Q: The target is a YbjN domain-containing protein from Cyanobacteriota.

Target sequence: MSPLNIGTGGETISAGTETFEASHVDVIETVIASLDQGGNAMVSRDADGYLWKFTYGSVTVYVQLTGIGNEDTLTVWSPLLKLPVANQTALMQELLAMNCGETFEACYGISNQEVLVLASRILADINPGEISRLMTIVATIADEMDDVLQEKYPAS

Starting binder: DEARRRLEERLAEEDLTPEEREYIRESFERFYAQWAENPENFDDDLDFEAIFQFLLRIVRKRRQ

A model of the two together, with the target as the first chain:
Amino acid sequence: MSPLNIGTGGETISAGTETFEASHVDVIETVIASLDQGGNAMVSRDADGYLWKFTYGSVTVYVQLTGIGNEDTLTVWSPLLKLPVANQTALMQELLAMNCGETFEACYGISNQEVLVLASRILADINPGEISRLMTIVATIADEMDDVLQEKYPAS
Amino acid sequence: DEARRRLEERLAEEDLTPEEREYIRESFERFYAQWAENPENFDDDLDFEAIFQFLLRIVRKRRQ
Repeated sequence: MSPLNIGTGGETISAGTETFEASHVDVIETVIASLDQGGNAMVSRDADGYLWKFTYGSVTVYVQLTGIGNEDTLTVWSPLLKLPVANQTALMQELLAMNCGETFEACYGISNQEVLVLASRILADINPGEISRLMTIVATIADEMDDVLQEKYPAS
Repeated sequence: DEARRRLEERLAEEDLTPEEREYIRESFERFYAQWAENPENFDDDLDFEAIFQFLLRIVRKRRQ
């Protein structure tokens, strides 16, 4: 499945808008190719959206599109550690504090008993640089912090 | 098998319609097929939940 998503009828004349929407998948795959160290990216490319994964340093990073339209969402995340851990109150306080100034467009969160770092963005008006930045920020924070948090907050 | 039992346990944790549950089951069969073909590319602890969250986001978007 490789047809380009053409957003408007006038877009072939207005090259900038059509080109940007049609290339979101291509931009994501280009960024993955530049970051991936494991060579095992995973893809779903049907009407159910797109899911990729790649390895960056010590972590696995996931990238999802819910679709390719303006109303769809790009989500990037990486799991960091599983709960429960010793000192969960201290962990939660530290995660909340880091969200206030150390995560840029990303944030730490908890989903299904797992701490992760995540960034999410609506596709409307997103450009290739913003896609690359979201993926790089999540990958970099995850790789820098997974060992730090796991060592400081060991499983219980 | 064990993977399908894990999926049923995970589905029970979510407030989903029968149609949504069946969609997720069918989607997982496609992932299981990819997994069986290339098992070295799949981390069943991490990737199972990532695939489940991917499908949940799609299901939740469709409710709009």

A: All structures and effects on binding described here come from computational prediction, not from measurement.

Q: Round 1 is K61→F. This lysine in the binder's helix 3 lies against target loop residues E71 and D72, forming a salt bridge with D72. What happens?

A: The substitution is predicted to be neutral, so the start remains the incumbent. Phenylalanine only grazes target T66. New helix 2 contacts with the target's strands may offset the lost bridge.

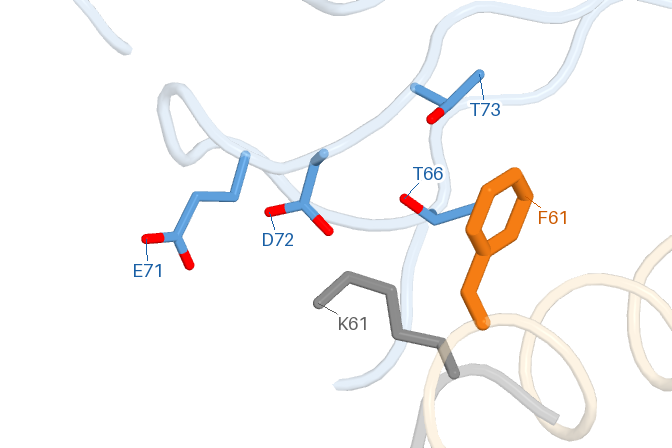
K61→F near target T66, E71 and D72, with the old side chain gray, the new one orange and target residues blue. The close-ups each come from a single predicted structure, whose polar contacts are dashed; the description keeps to bonds found in a majority of the models.

Q: Round 2 is L46→Q/F54→W, both in helix 3. The leucine touches target P79, and the phenylalanine rests on target G49, Y50, L51 and Q64.

A: This pair is predicted to be beneficial and becomes the incumbent. Glutamine adds target Y62 and a hydrogen bond to E114. Tryptophan extends across target S44, R45 and D46 and hydrogen-bonds to the backbone of Y50 and L65. Its larger ring, with an NH donor, plausibly suits these strands, though either substitution could contribute.

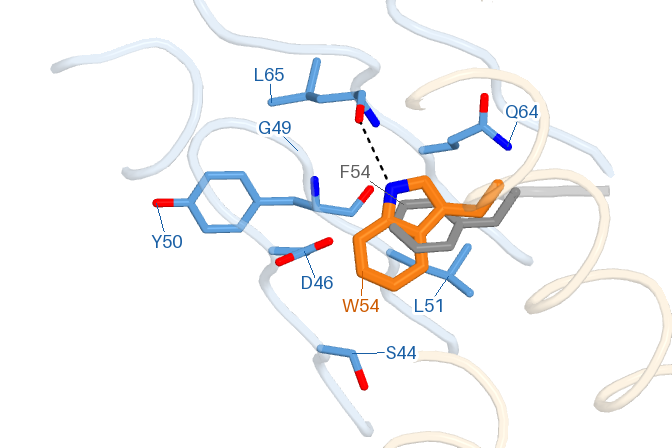
F54→W among target S44, Y50, L51, Q64 and L65.

Q: What about R30→V/K61→R in round 3? The helix 2 arginine just brushes target D46, while the lysine contacts target T66 and D72.

A: The prediction is deleterious. Valine makes no lasting contact, and the new arginine bridges to both target E71 and D72. Binder W35 loses target M42 and S44, which may outweigh the extra charge pairing.

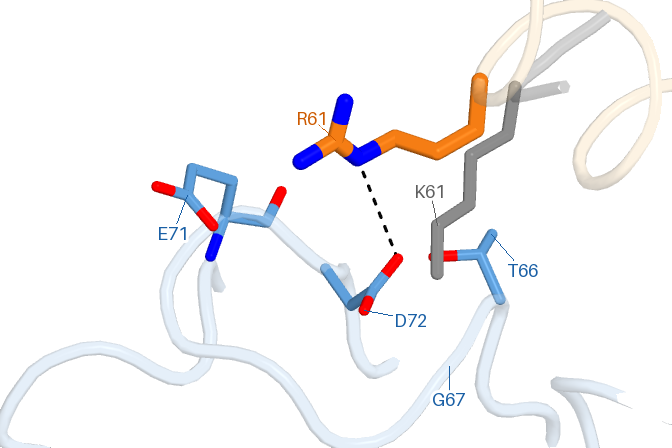
K61→R beside target T66, E71 and D72.

Q: Round 4 tries W54→N, replacing the ring that spans target S44 to D46, G49 to L51, and Q64.

A: It is predicted to be strongly deleterious. Asparagine keeps only target Q64, the binder shifts, and binder Y23 lets go of target D46. The ring's broad footprint probably anchors the whole arrangement.

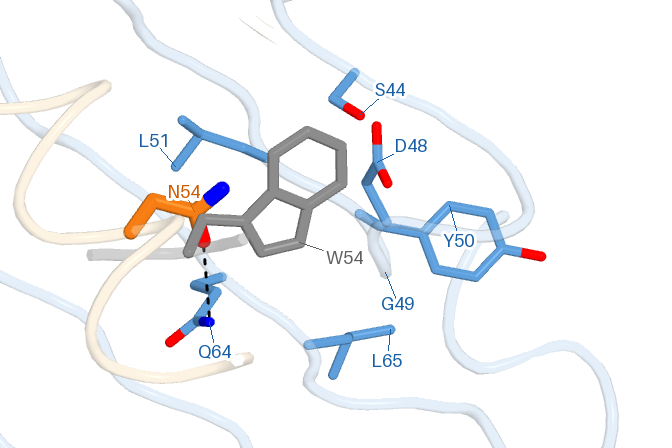
W54→N with target S44, Y50, L51 and Q64.

Q: Round 5 is W35→F/K61→H. The helix 2 tryptophan covers target M42, L51 and K53 and hydrogen-bonds to S44. The lysine holds target T66 and D72.

A: Together they are predicted to be deleterious. Phenylalanine, smaller and without a donor, loses target L51 and S44. Histidine hydrogen-bonds to target D72 but forms no salt bridge. Either loss could matter.

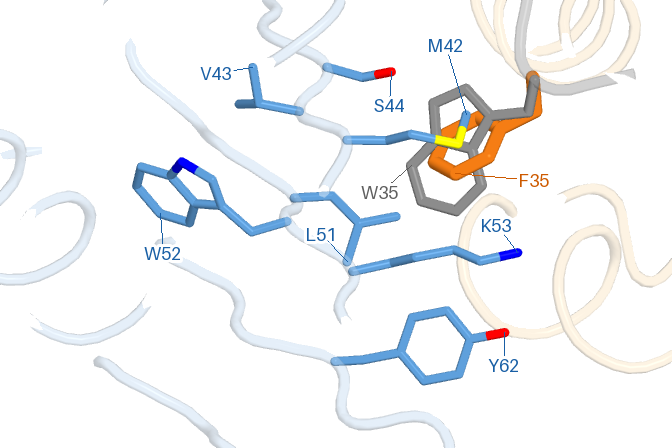
W35→F near target M42, S44, L51 and K53.

Q: In round 6, F31→Q replaces a helix 2 ring lying over target S44, R45 and D46.

A: A beneficial effect is predicted, making this the incumbent. Glutamine hydrogen-bonds to target S44 and the R45 backbone, and binder S27 gains a bond to target D46. This polar stretch of strand seems to prefer an amide to a hydrophobic ring.

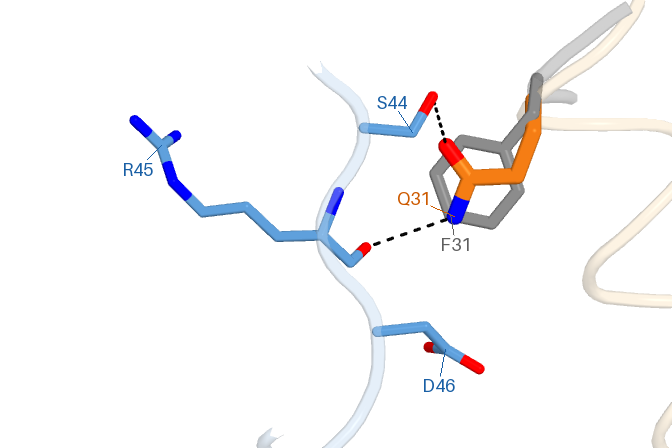
F31→Q beside target S44, R45 and D46.

Q: Round 7 is D43→R, at a binder loop position that scarcely reaches target K53.

A: The charge reversal is predicted to be neutral and is not kept. Arginine only skims target K53, T60 and Y62, so the position is probably too peripheral to matter.

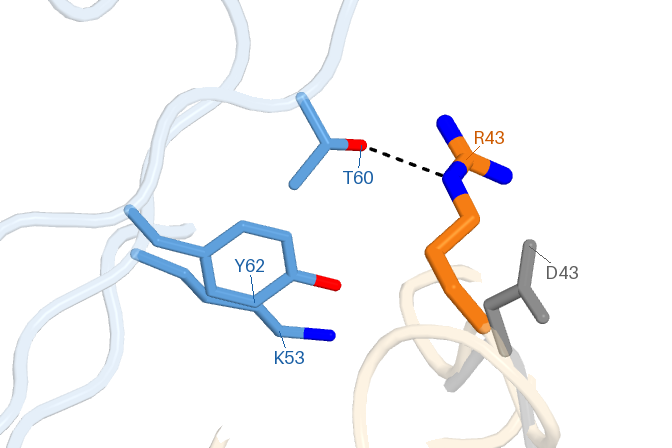
D43→R near target K53, T60 and Y62.

Q: Round 8 combines N41→A/W54→L. The loop asparagine hydrogen-bonds to target N40 and, through its backbone, to K53. The tryptophan spans the strands around target Y50.

A: The predicted effect is strongly deleterious. Alanine keeps the backbone bond but loses those to target N40, and leucine reaches only target Q64. Given round 4, losing the tryptophan is the likelier cause.

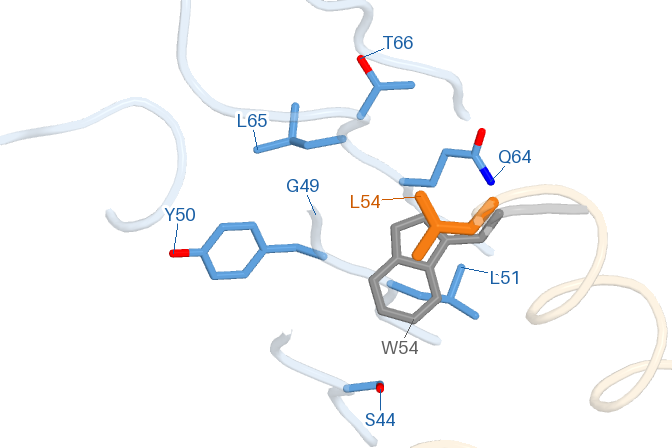
W54→L among target S44, Y50, L51 and Q64.

Q: Round 9 is Q31→S/L55→Y. The glutamine bonds to target S44 and R45, while the helix 3 leucine hardly meets target D46.

A: These are predicted to be deleterious. Serine appears too short to preserve the glutamine's bonds. Tyrosine hydrogen-bonds to target D46, but binder Y23 and S27 lose that partner, perhaps through competition.

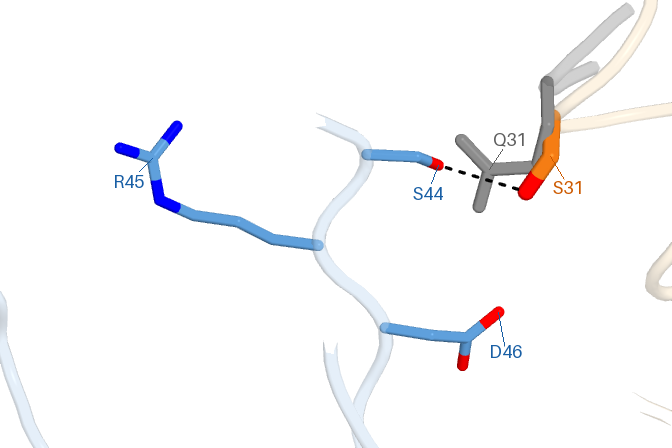
Q31→S beside target S44, R45 and D46.

Q: How does Q46→M fare in round 10? The glutamine touches target Y62 and P79 and hydrogen-bonds to E114.

A: It comes out neutral in the prediction, so glutamine stays. Methionine retains only target P79, suggesting that the E114 bond is dispensable and that tryptophan supplied much of round 2's gain.

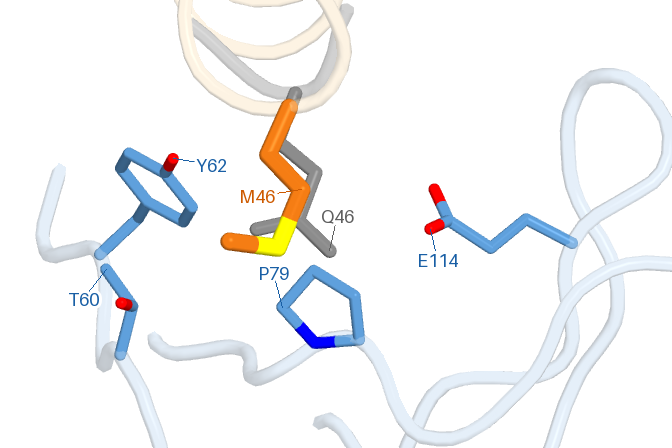
Q46→M near target Y62, P79 and E114.

Q: Round 11 is D45→E/A50→L in helix 3. The aspartate pairs with target K82, and the alanine sits against target Y62 and W77.

A: The combination is predicted to be strongly deleterious. Glutamate loses the salt bridge. Leucine adds target L51, but binder Q46 loses target Y62 and P79, and binder E49 its bond to target N112. Extra bulk may wedge the helix away.

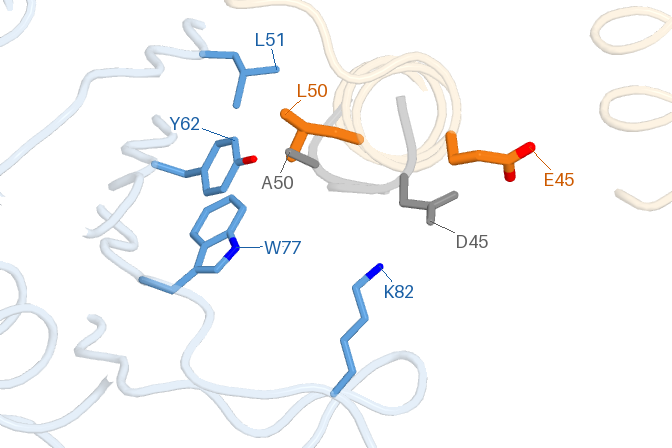
D45→E/A50→L with target L51, Y62, W77 and K82.

Q: Round 12 brings Y23→F/I58→F. The helix 2 tyrosine hydrogen-bonds to target D46, and the helix 3 isoleucine touches target T66.

A: A strongly deleterious result is predicted. Without its hydroxyl, residue 23 still touches target D46 but cannot bond to it. The ring at 58 adds target A47 and G49, possibly crowding that turn. The two effects cannot be separated.

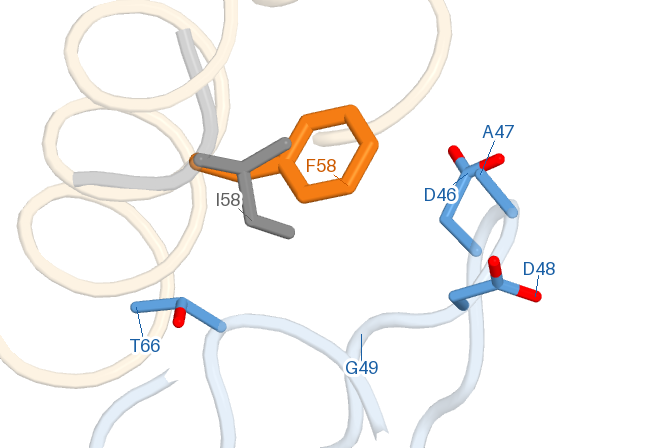
I58→F near target A47, G49 and T66.

Q: Round 13 is S27→N/D47→F. The helix 2 serine bonds to target D46. The helix 3 aspartate forms a salt bridge with target K53 and a hydrogen bond with Y62.

A: This is predicted to be strongly deleterious. Asparagine loses contact, while phenylalanine lies against target A41, L51, W52, K53 and Y62, and the binder moves. Broader packing apparently cannot replace the lost polar pairings.

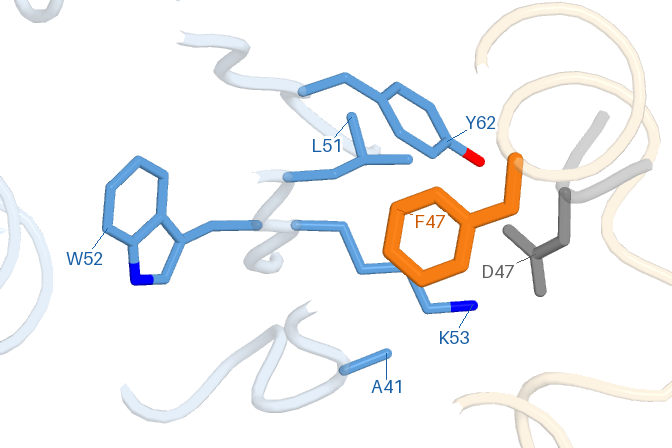
D47→F among target L51, W52, K53 and Y62.

Q: Round 14 tries E37→A/R57→A. The helix 2 glutamate has no stable target contact, and the helix 3 arginine only grazes target Q64, T66 and T75.

A: The pair is predicted to be beneficial and becomes the incumbent. Neither alanine makes substantial contact, so the interface offers little explanation. Alanine's preference for helices might help.

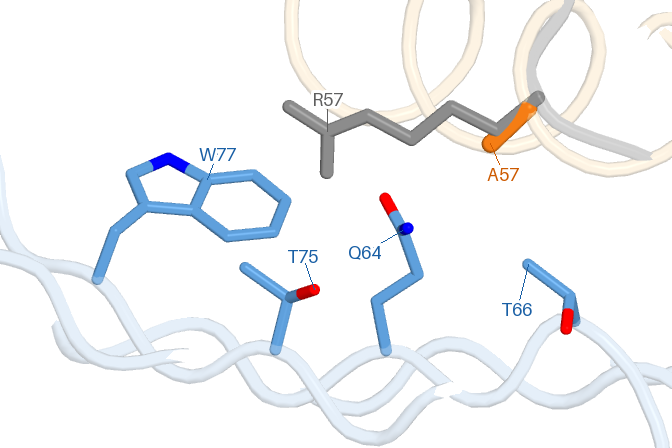
R57→A near target Q64, T66 and T75.

Q: Round 15 is W35→F/N41→E. The tryptophan now contacts target M42, S44, L51, K53 and Y62, and the asparagine bonds to target N40 and K53.

A: The prediction for these is deleterious. Glutamate keeps most of the loop's contacts, whereas phenylalanine only skims the strands. Alongside round 5, this suggests that position 35 needs tryptophan, although neither round isolates it.

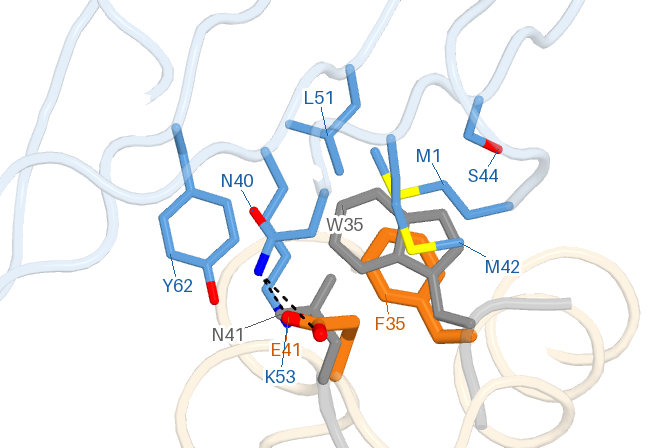
W35→F/N41→E with target N40, M42, S44, L51 and K53.

Q: Round 16 pairs N41→M/A50→L. The asparagine holds target N40 and K53, and the alanine meets target Y62 and W77.

A: They are predicted to be strongly deleterious. Methionine touches more of the target but loses the N40 hydrogen bonds. Leucine gains no partners, and the binder's links to target K82 and N112 disappear. As in round 11, crowding at position 50 is plausible.

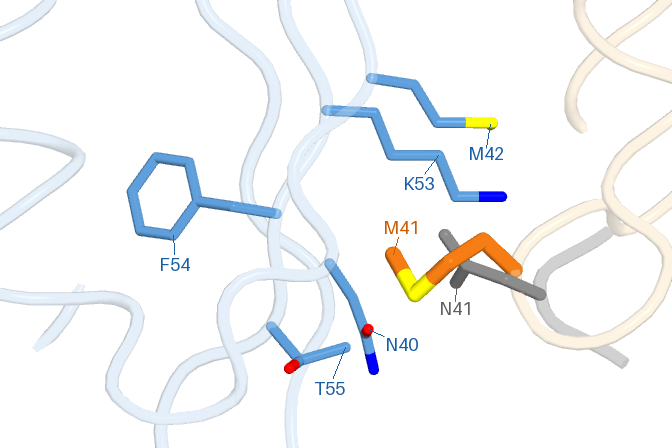
N41→M near target N40, M42, K53, F54 and T55.

Q: Round 17 is Q31→T/A57→I. The glutamine bonds to target S44 and R45, while the alanine is at the fringe of target Q64 and T66.

A: A deleterious effect is predicted. Threonine, like serine, seems too short to make those bonds. Isoleucine settles against target T66, but binder I58 and K61 no longer pack there.

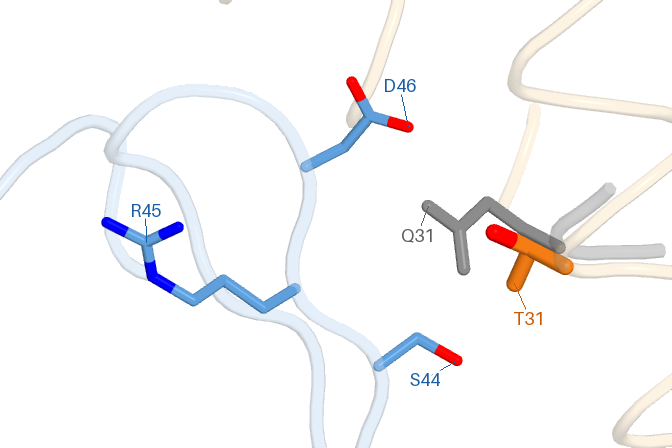
Q31→T beside target S44, R45 and D46.

Q: Which design is best overall?

A: The round 14 incumbent, carrying F31→Q/E37→A/L46→Q/F54→W/R57→A. It is predicted to be far better than the start, with a confidently modelled interface.

Its sequence: DEARRRLEERLAEEDLTPEEREYIRESFERQYAQWAANPENFDDDQDFEAIFQWLLAIVRKRRQ

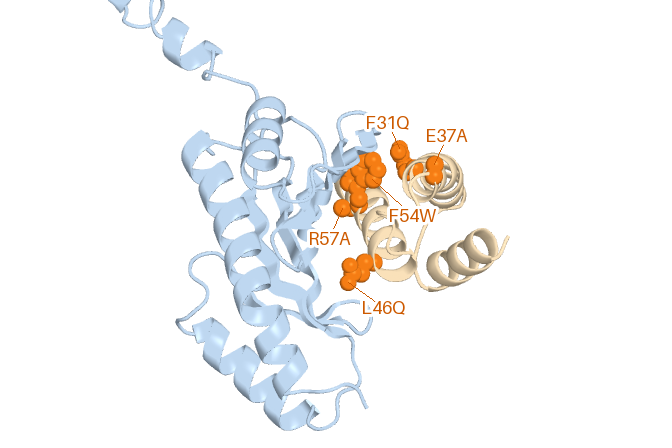
The final complex, with the target pale blue, the binder pale orange and side chains that differ from the start as orange spheres.

Q: What does this target want from a binder?

A: The predictions favor tryptophan at binder position 54, spread across the strands around target Y50, and glutamine at 31, long enough to hydrogen-bond to target S44 and R45. Single substitutions support both.

Paired substitutions more tentatively favor tryptophan at 35 over target M42 and L51, and a small residue at 50 against target Y62 and W77. They also favor keeping the polar pairings: binder Y23 and S27 with target D46, binder N41 with target N40, binder D45 with target K82, and binder D47 with target K53 and Y62. Alanines at 37 and 57 are favored together, while 43, 46 and 61 tolerate some change.

The predictions argue against shrinking 31, 35 or 54, adding bulk at 50 or 58, and trading these polar pairings for hydrophobic contact alone.